# Fitting a minibinder to a KilA-N domain protein

A nonpolar surface bordered by charges poses two problems at once. A binder must cover the hydrocarbon closely enough to exclude water, yet leave nearby charged groups either solvated or paired. Here the surface belongs to a KilA-N DNA-binding domain-containing protein from unclassified Candidatus Omnitrophota, and the binder is a helical protein of 63 residues. All structures and outcomes are computed predictions, untested by experiment.

Target sequence: MLREDKVIEKIIMKDGKLAISAKDLAGLYKVDESTVVGVIEQKENDFPADFAIKDRDGYFLTESGVAIMLSFLNSDYIAQVNIMALRIFRRIRELFSEYDNGLSAKMIELERKIDGSKDMTSKH

Starting binder: MSEEELKKIASSPDGIVEFFKELIATDGSSNEEIFRVIKDVLIVAARYGSEEIADEFIEKFKN

This is the structural model for those sequences.
Amino acid sequence: MLREDKVIEKIIMKDGKLAISAKDLAGLYKVDESTVVGVIEQKENDFPADFAIKDRDGYFLTESGVAIMLSFLNSDYIAQVNIMALRIFRRIRELFSEYDNGLSAKMIELERKIDGSKDMTSKH
Amino acid sequence: MSEEELKKIASSPDGIVEFFKELIATDGSSNEEIFRVIKDVLIVAARYGSEEIADEFIEKFKN
């Protein structure tokens, strides 16, 4: 069963990048890990280095790596997994971006509180 | 935190925005801590909220 919270749990920070292990992605796709690893290893010219990370713990796919996987592993189910996973990658990336901007927003919010003119967050 | 409290938080985008801001203010000093908070908030939204609430939370947070 494909549940969004279970996919979120599989996304990790690897070498400062958002990623998912080939093992976990294969589990979500319901294929053997070797199927995912095989695409990475056999398609190196079509699978640029910043799309996958390899270390002692195995292979990891970045957001871009996951996006490309559908070009090599094409089924309706894998496409469904990819749509959900890529949406989650986007949400995490967007929230990170807004956090980096959040210090500026907090300073702007503090300045606005001096004149007492904002009610956006309290209107429930 | 109880399941009922999490459901209340996830019942609106504003609830999730407040939850996220509170966790970040408490634990948001490193990229790893921020990443964990982001995942926790998105899991709460996914488990107890909806796709629409999650999308609107992100849009409100951009303010």

The binder's third helix lies across target I92, L95 and F96 and reaches the target's N-terminal segment. Its fourth helix runs past target R87 to E98, and its second approaches target Y99. Each candidate adds mutations to the best design so far and is compared with it.

## The rim of the nonpolar patch

The first candidate combines I34R and I58V. Binder I34 rests on target F96 and Y99, and binder I58 on target R91 and L95. The predicted effect is positive, and both mutations are carried forward. R34 stays against target Y99 and forms a salt bridge with target D100, while V58 adds target E94 to its neighbors. Binder F20, I24 and A25 gain contacts with target Y99, G102 and K106, respectively. Arginine plausibly suits this rim because its stem can cover a ring while its tip pairs with an acid, though neither mutation is tested alone.

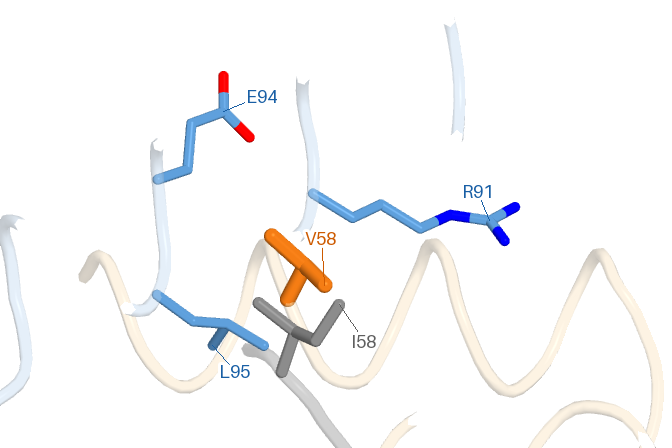
I58V beside target R91, E94 and L95, with the old side chain gray, the new one orange and target residues blue. These views use one predicted model apiece and draw its polar contacts as dashes; the text counts only contacts that most of the models share.

F20L and I43T replace a ring lying on target L95 and Y99 and an isoleucine touching target I8. This candidate is predicted to bind worse. L20 only grazes target L95, T43 skims target D5 and I8, and binder I24 and A25 lose target G102 and K106. Reduced nonpolar coverage is a possible cause.

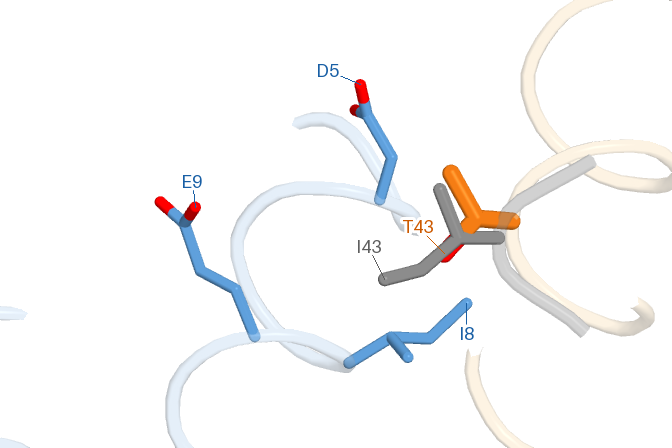
I43T with target D5, I8 and E9.

Next come I24M, where the isoleucine meets target Y99, G102 and L103, and E51P, where the glutamate pairs with target R87. The calculation finds little difference, so neither is kept. M24 retains only target Y99. P51 gives up the salt bridge but touches target E4 and makes a backbone hydrogen bond to target R91, so gains may offset losses.

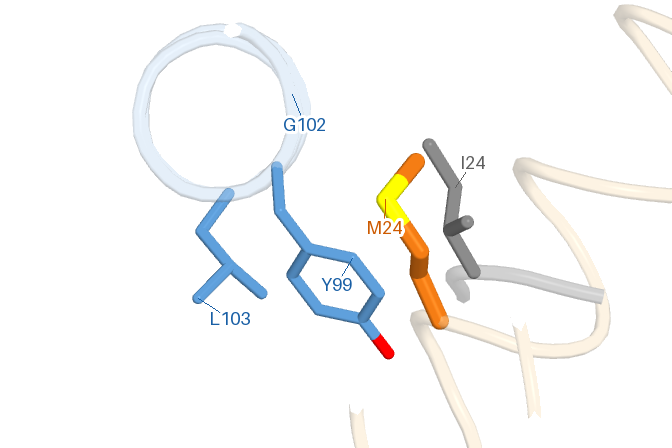
I24M with target Y99, G102 and L103.

Binder R47 bridges to target D5 and E9, close to the like charges of target R3 and K6, and binder F57 covers target L95. R47T with F57L is disfavored by the calculation. L57 still reaches target L95, but T47 hardly meets target D5, and contacts with target G102 and K106 disappear. The missing salt bridges may contribute.

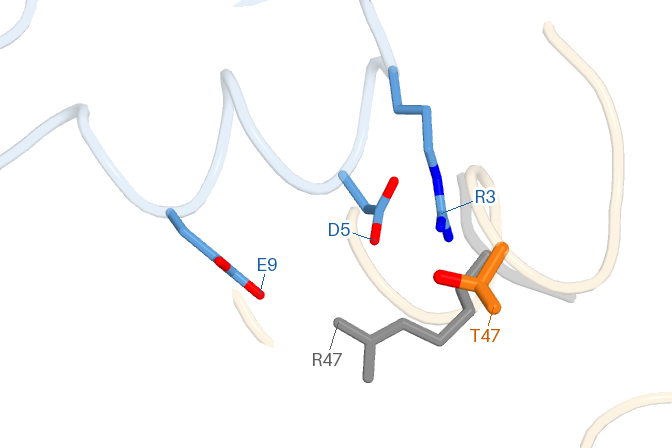
R47T with target R3, D5 and E9.

## The central helix and the loop before it

R34T changes the partner of target Y99 and D100, while L42M changes a leucine seated among target I8, R91, I92 and L95. Together they are expected to reduce affinity sharply. M42 keeps those neighbors and adds target I88. T34 touches target F96 and Y99 but cannot form the salt bridge, and the second helix loses its added contacts, suggesting that arginine helps seat this edge.

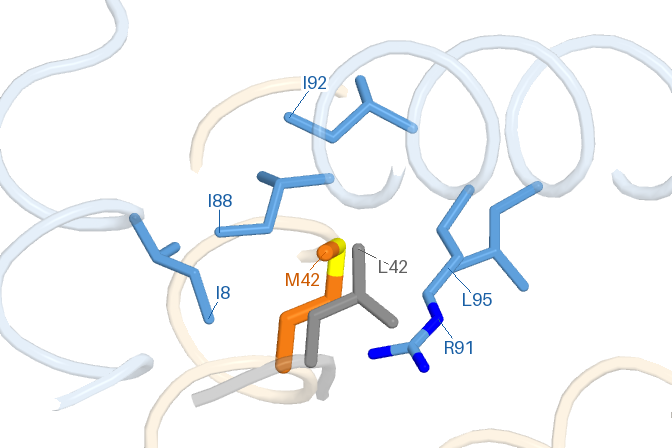
L42M among target I8, I88, R91, I92 and L95.

L23I and S29V alter binder positions with no lasting target contact. By the model, this candidate is far less likely to bind. Neither new residue engages the target, but the pose shifts and the second helix loses target G102 and K106. Direct contacts do not explain this; the β-branched side chains may disturb the binder's own helix or loop.

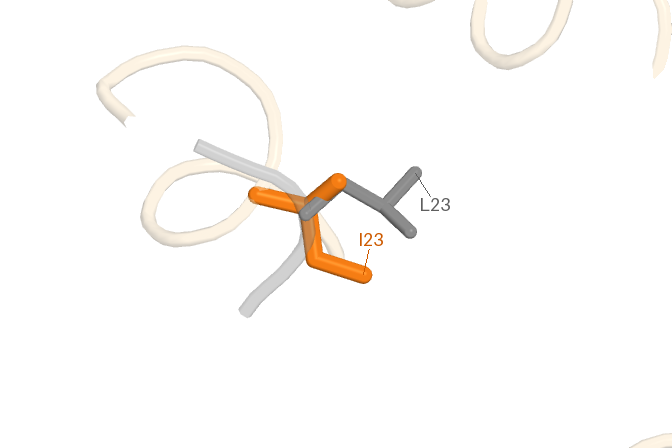
L23I, with no target residue near enough to draw.

Another candidate pairs R34K, at the residue contacting target Y99 and D100, with I43T, beside target I8. The predicted effect is strongly negative. K34 preserves the salt bridge and touches target F96 and Y99, while T43 brushes target D5 and I8. The pose moves, however, and binder R47 loses target E9. Charge alone may not substitute for arginine's flat guanidinium group, although the two mutations cannot be separated here.

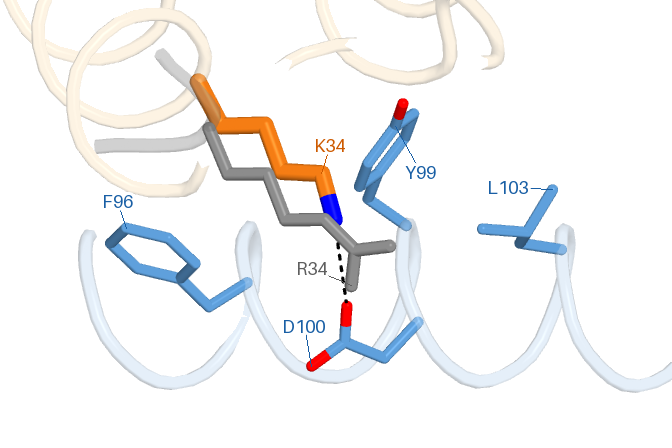
R34K with target F96, Y99, D100 and L103.

Binder K39 lies along target I8 and E9 and hydrogen-bonds to the backbone of target E9 and I11. Binder F61 contacts target L95, E98 and G102. With K39R and F61Y, the design is predicted to bind much worse. R39 keeps target I8 and the bond to I11 but loses E9, and Y61 merely brushes target E98. Both sites may have little room for a larger polar end.

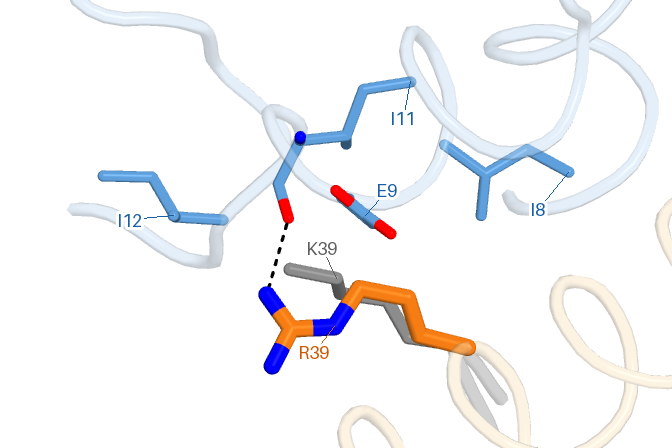
K39R with target I8, E9, I11 and I12.

## The flanks of the central helix

I43S shortens the side chain against target I8, and V58I restores the starting residue where valine meets target R91, E94 and L95. The calculation strongly disfavors the pair. S43 scarcely reaches target D5 and I8, and I58 loses target E94. Binder R47 also releases target E9, and contacts with target G102 and K106 vanish. Their link with V58 in the first candidate hints that valine lets the helices settle better, but serine could share the cost.

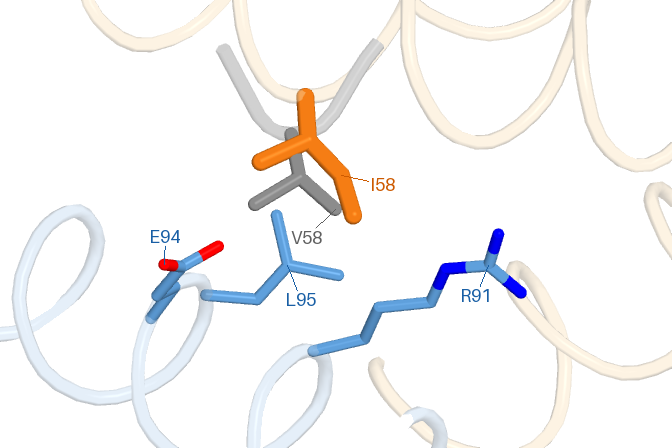
V58I with target R91, E94 and L95.

D27Y changes a loop residue with no stable target contact and accompanies I43T, again beside target I8. This combination is expected to enhance affinity, and both mutations join the best design so far. Y27 lightly touches target Y99, T43 skims target D5 and I8, and binder K39 and R47 lose contact with target E9. These contacts do not account for the gain. Because I43T also appears in disfavored candidates, D27Y is the likelier contributor, perhaps by removing an acid near the target's acidic rim.

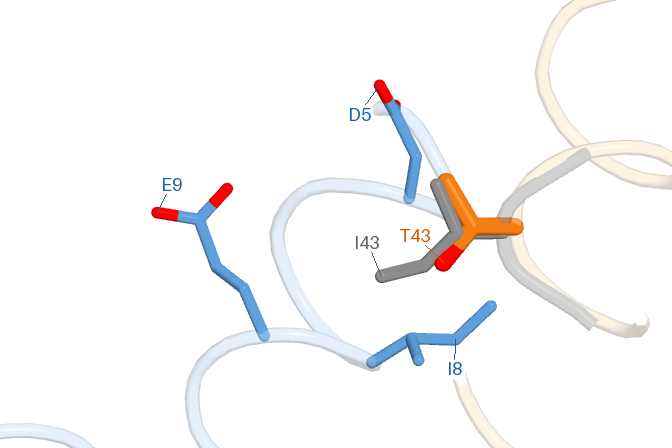
I43T with target D5, I8 and E9.

## The pocket between strand and helix

Binder F35 nestles among target I11, I12, M13, L18, I92 and F96, while binder I24 meets target Y99, G102 and L103. F35L with I24M is predicted to bind worse. L35 no longer reaches target I11 or I92, M24 has no persistent contact, and binder F20 and I38 lose target Y99. Loosening two nonpolar regions at once probably explains the decline.

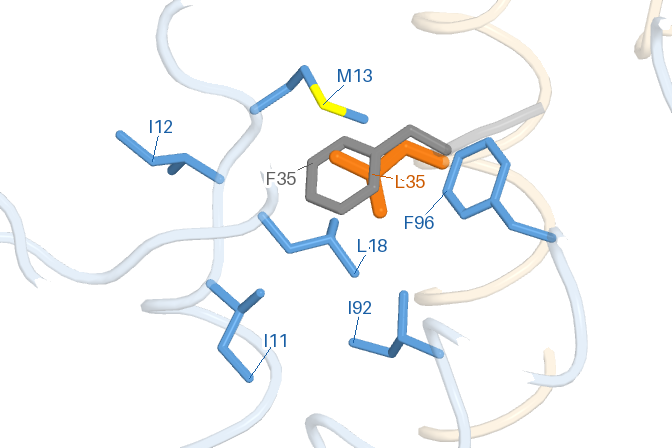
F35L among target I11, I12, M13, L18, I92 and F96.

I38L changes the residue covering target I92, L95, F96 and Y99, and K39L replaces the lysine that touches target I8 and bonds to the backbone of target I11. The model finds binding far less likely. It cannot place this binder reliably, so new contacts are unknown. Leucine cannot supply lysine's side-chain hydrogen bond, and its branching may fit position 38 poorly.

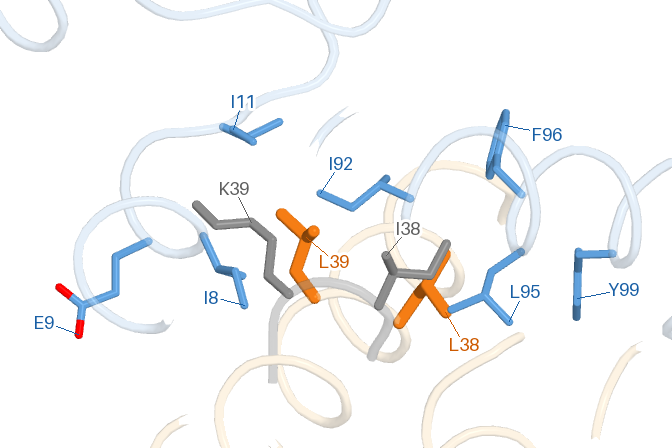
I38L and K39L with target I8, E9, I11, I92, L95, F96 and Y99.

Binder R34 now contacts target F96, Y99 and D100, and binder L42 contacts target R91, I92 and L95. R34G with L42M has a large negative predicted effect, and no dependable arrangement emerges. Glycine removes the salt bridge and may weaken the helix. L42M, however, is common to this and an earlier strongly disfavored candidate, so it may also be responsible.

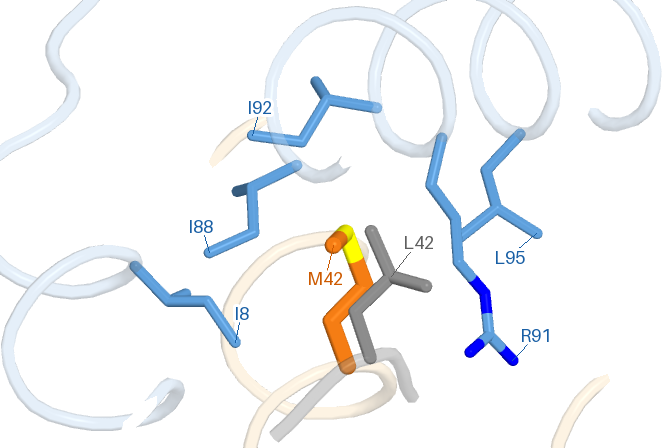
L42M with target I8, I88, R91, I92 and L95.

K8R, at a binder position without steady target contact, accompanies F35L in the pocket spanning target I11 to F96. Expected affinity is essentially unchanged, and neither is retained. Binder R8 stays off the interface, and L35 keeps only target I12, M13 and L18, while binder K39 and V58 regain target E9 and E94. The pocket apparently tolerates a smaller hydrophobe, at least with binder I24 intact.

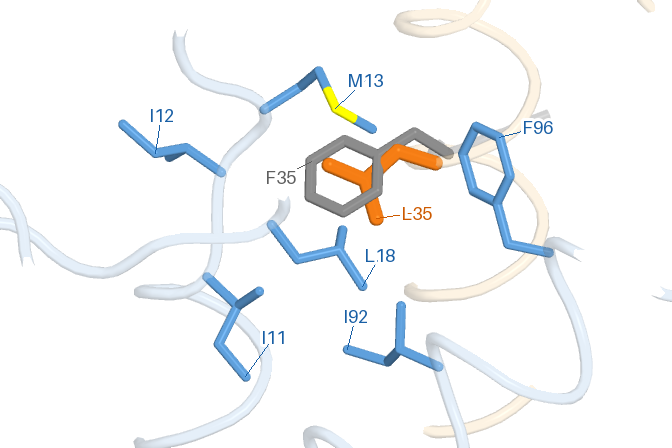
F35L with target I11, I12, M13, L18, I92 and F96.

## The surface around target L95 and Y99

A25V and V37M enlarge residues touching target K106 and Y99, respectively. The calculation disfavors them. V25 loses its contact, M37 only grazes target Y99, and binder F20 leaves target L95, although binder K21 reaches target M107. The extra bulk may displace the second helix.

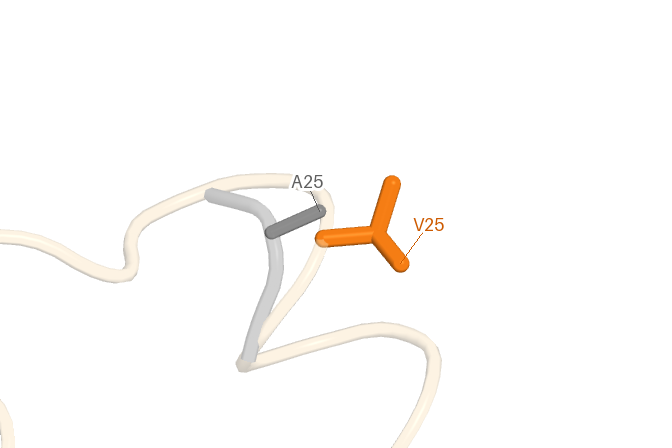
A25V, with the old binder overlaid on the new pose and no target residue near enough to draw.

I38V trims the side chain over target I92, L95, F96 and Y99, and F61D replaces the ring on target L95 and E98. The candidate is predicted to bind far worse, with no trustworthy placement. Both mutations remove nonpolar surface, and aspartate would probably face repulsion from target E98.

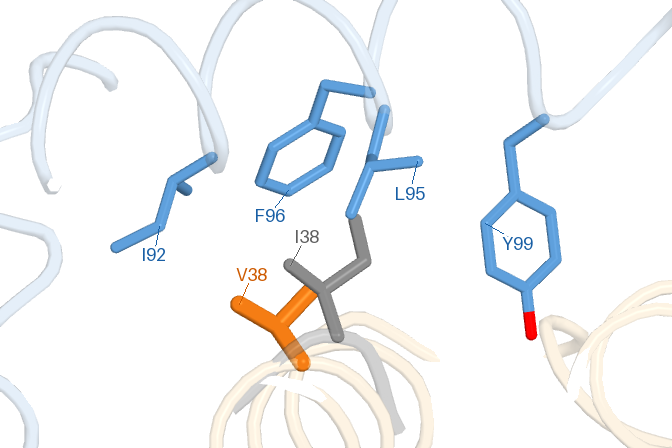
I38V, overlaid on the earlier design's pose, with target I92, L95, F96 and Y99.

I38M alters the same central contact, alongside R47N at the salt bridge to target D5. A large reduction in affinity is expected. M38 misses target I92, N47 trades the ion pair for a hydrogen bond, and binder F20 loses target L95 and Y99. A looser core and a weaker polar anchor may both contribute.

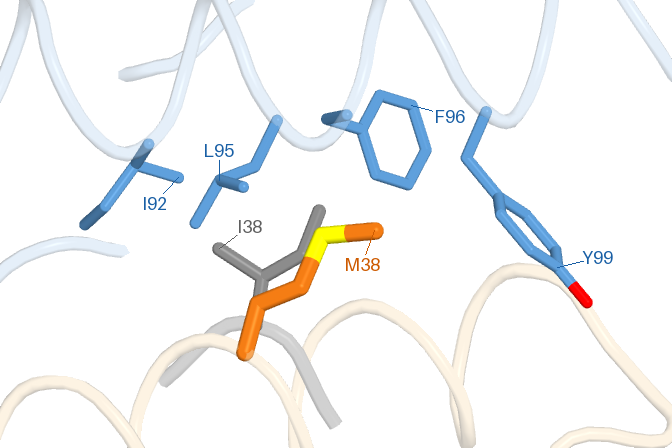
I38M with target I92, L95, F96 and Y99.

F20H and I38E put polar groups where the old residues share target L95 and Y99, with I38 also covering target I92 and F96. The predicted effect is negative. H20 just brushes target Y99, and E38 retains only target L95 and Y99. Burying a carboxylate is probably costly, though the contacts do not explain why this pair fares less badly than those with hydrophobic replacements at 38.

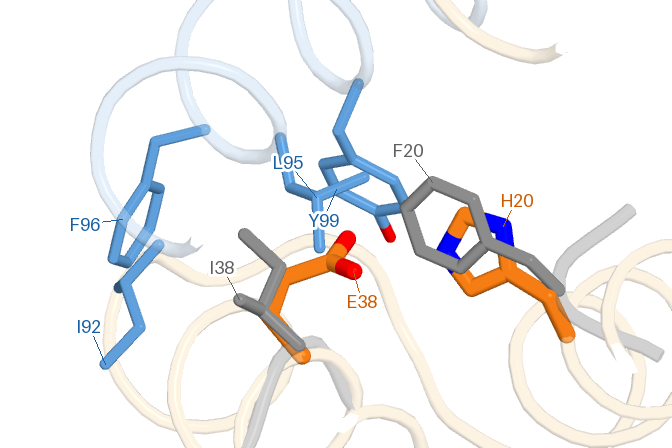
I38E and F20H with target I92, L95, F96 and Y99.

## What the site asks of a binder

The best design overall carries D27Y, I34R, I43T and I58V. It is predicted to bind far better than the starting binder, with a confidently modelled interface.

Final binder: MSEEELKKIASSPDGIVEFFKELIATYGSSNEERFRVIKDVLTVAARYGSEEIADEFVEKFKN

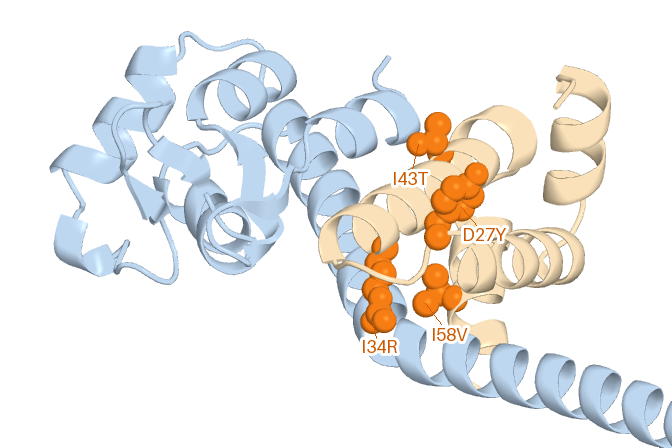
The final complex, with the target pale blue, the binder pale orange and side chains that differ from the start as orange spheres.

The predictions favor a nonpolar center, with binder I38 and L42 over target I92 and L95, and F35 in the adjoining pocket, where leucine can be tolerated. Binder F20, I24, V37, F57 and F61 extend this cover along the target helix, with compact A25 and V58 at its margins. Tyrosine at 27 with threonine at 43 is favored for reasons that remain unclear.

Around the center, the model favors specific polar partners: binder R34 for target D100, K39 for the backbone of target I11, and R47 for target D5. Binder E51, D55 and K62 also pair with target R87, R90/R91 and E94, though the bridge from 51 appears replaceable.

The calculations argue against polar replacements at binder positions 20, 38 and 61, added bulk at 25 and 37, and giving up the arginines at 34 and 47. Even conservative changes to binder I38, K39 and L42, or to L23 and S29 off the interface, appear in strongly disfavored candidates. Since every mutation comes with a partner, these preferences are firmer for combinations than for single residues.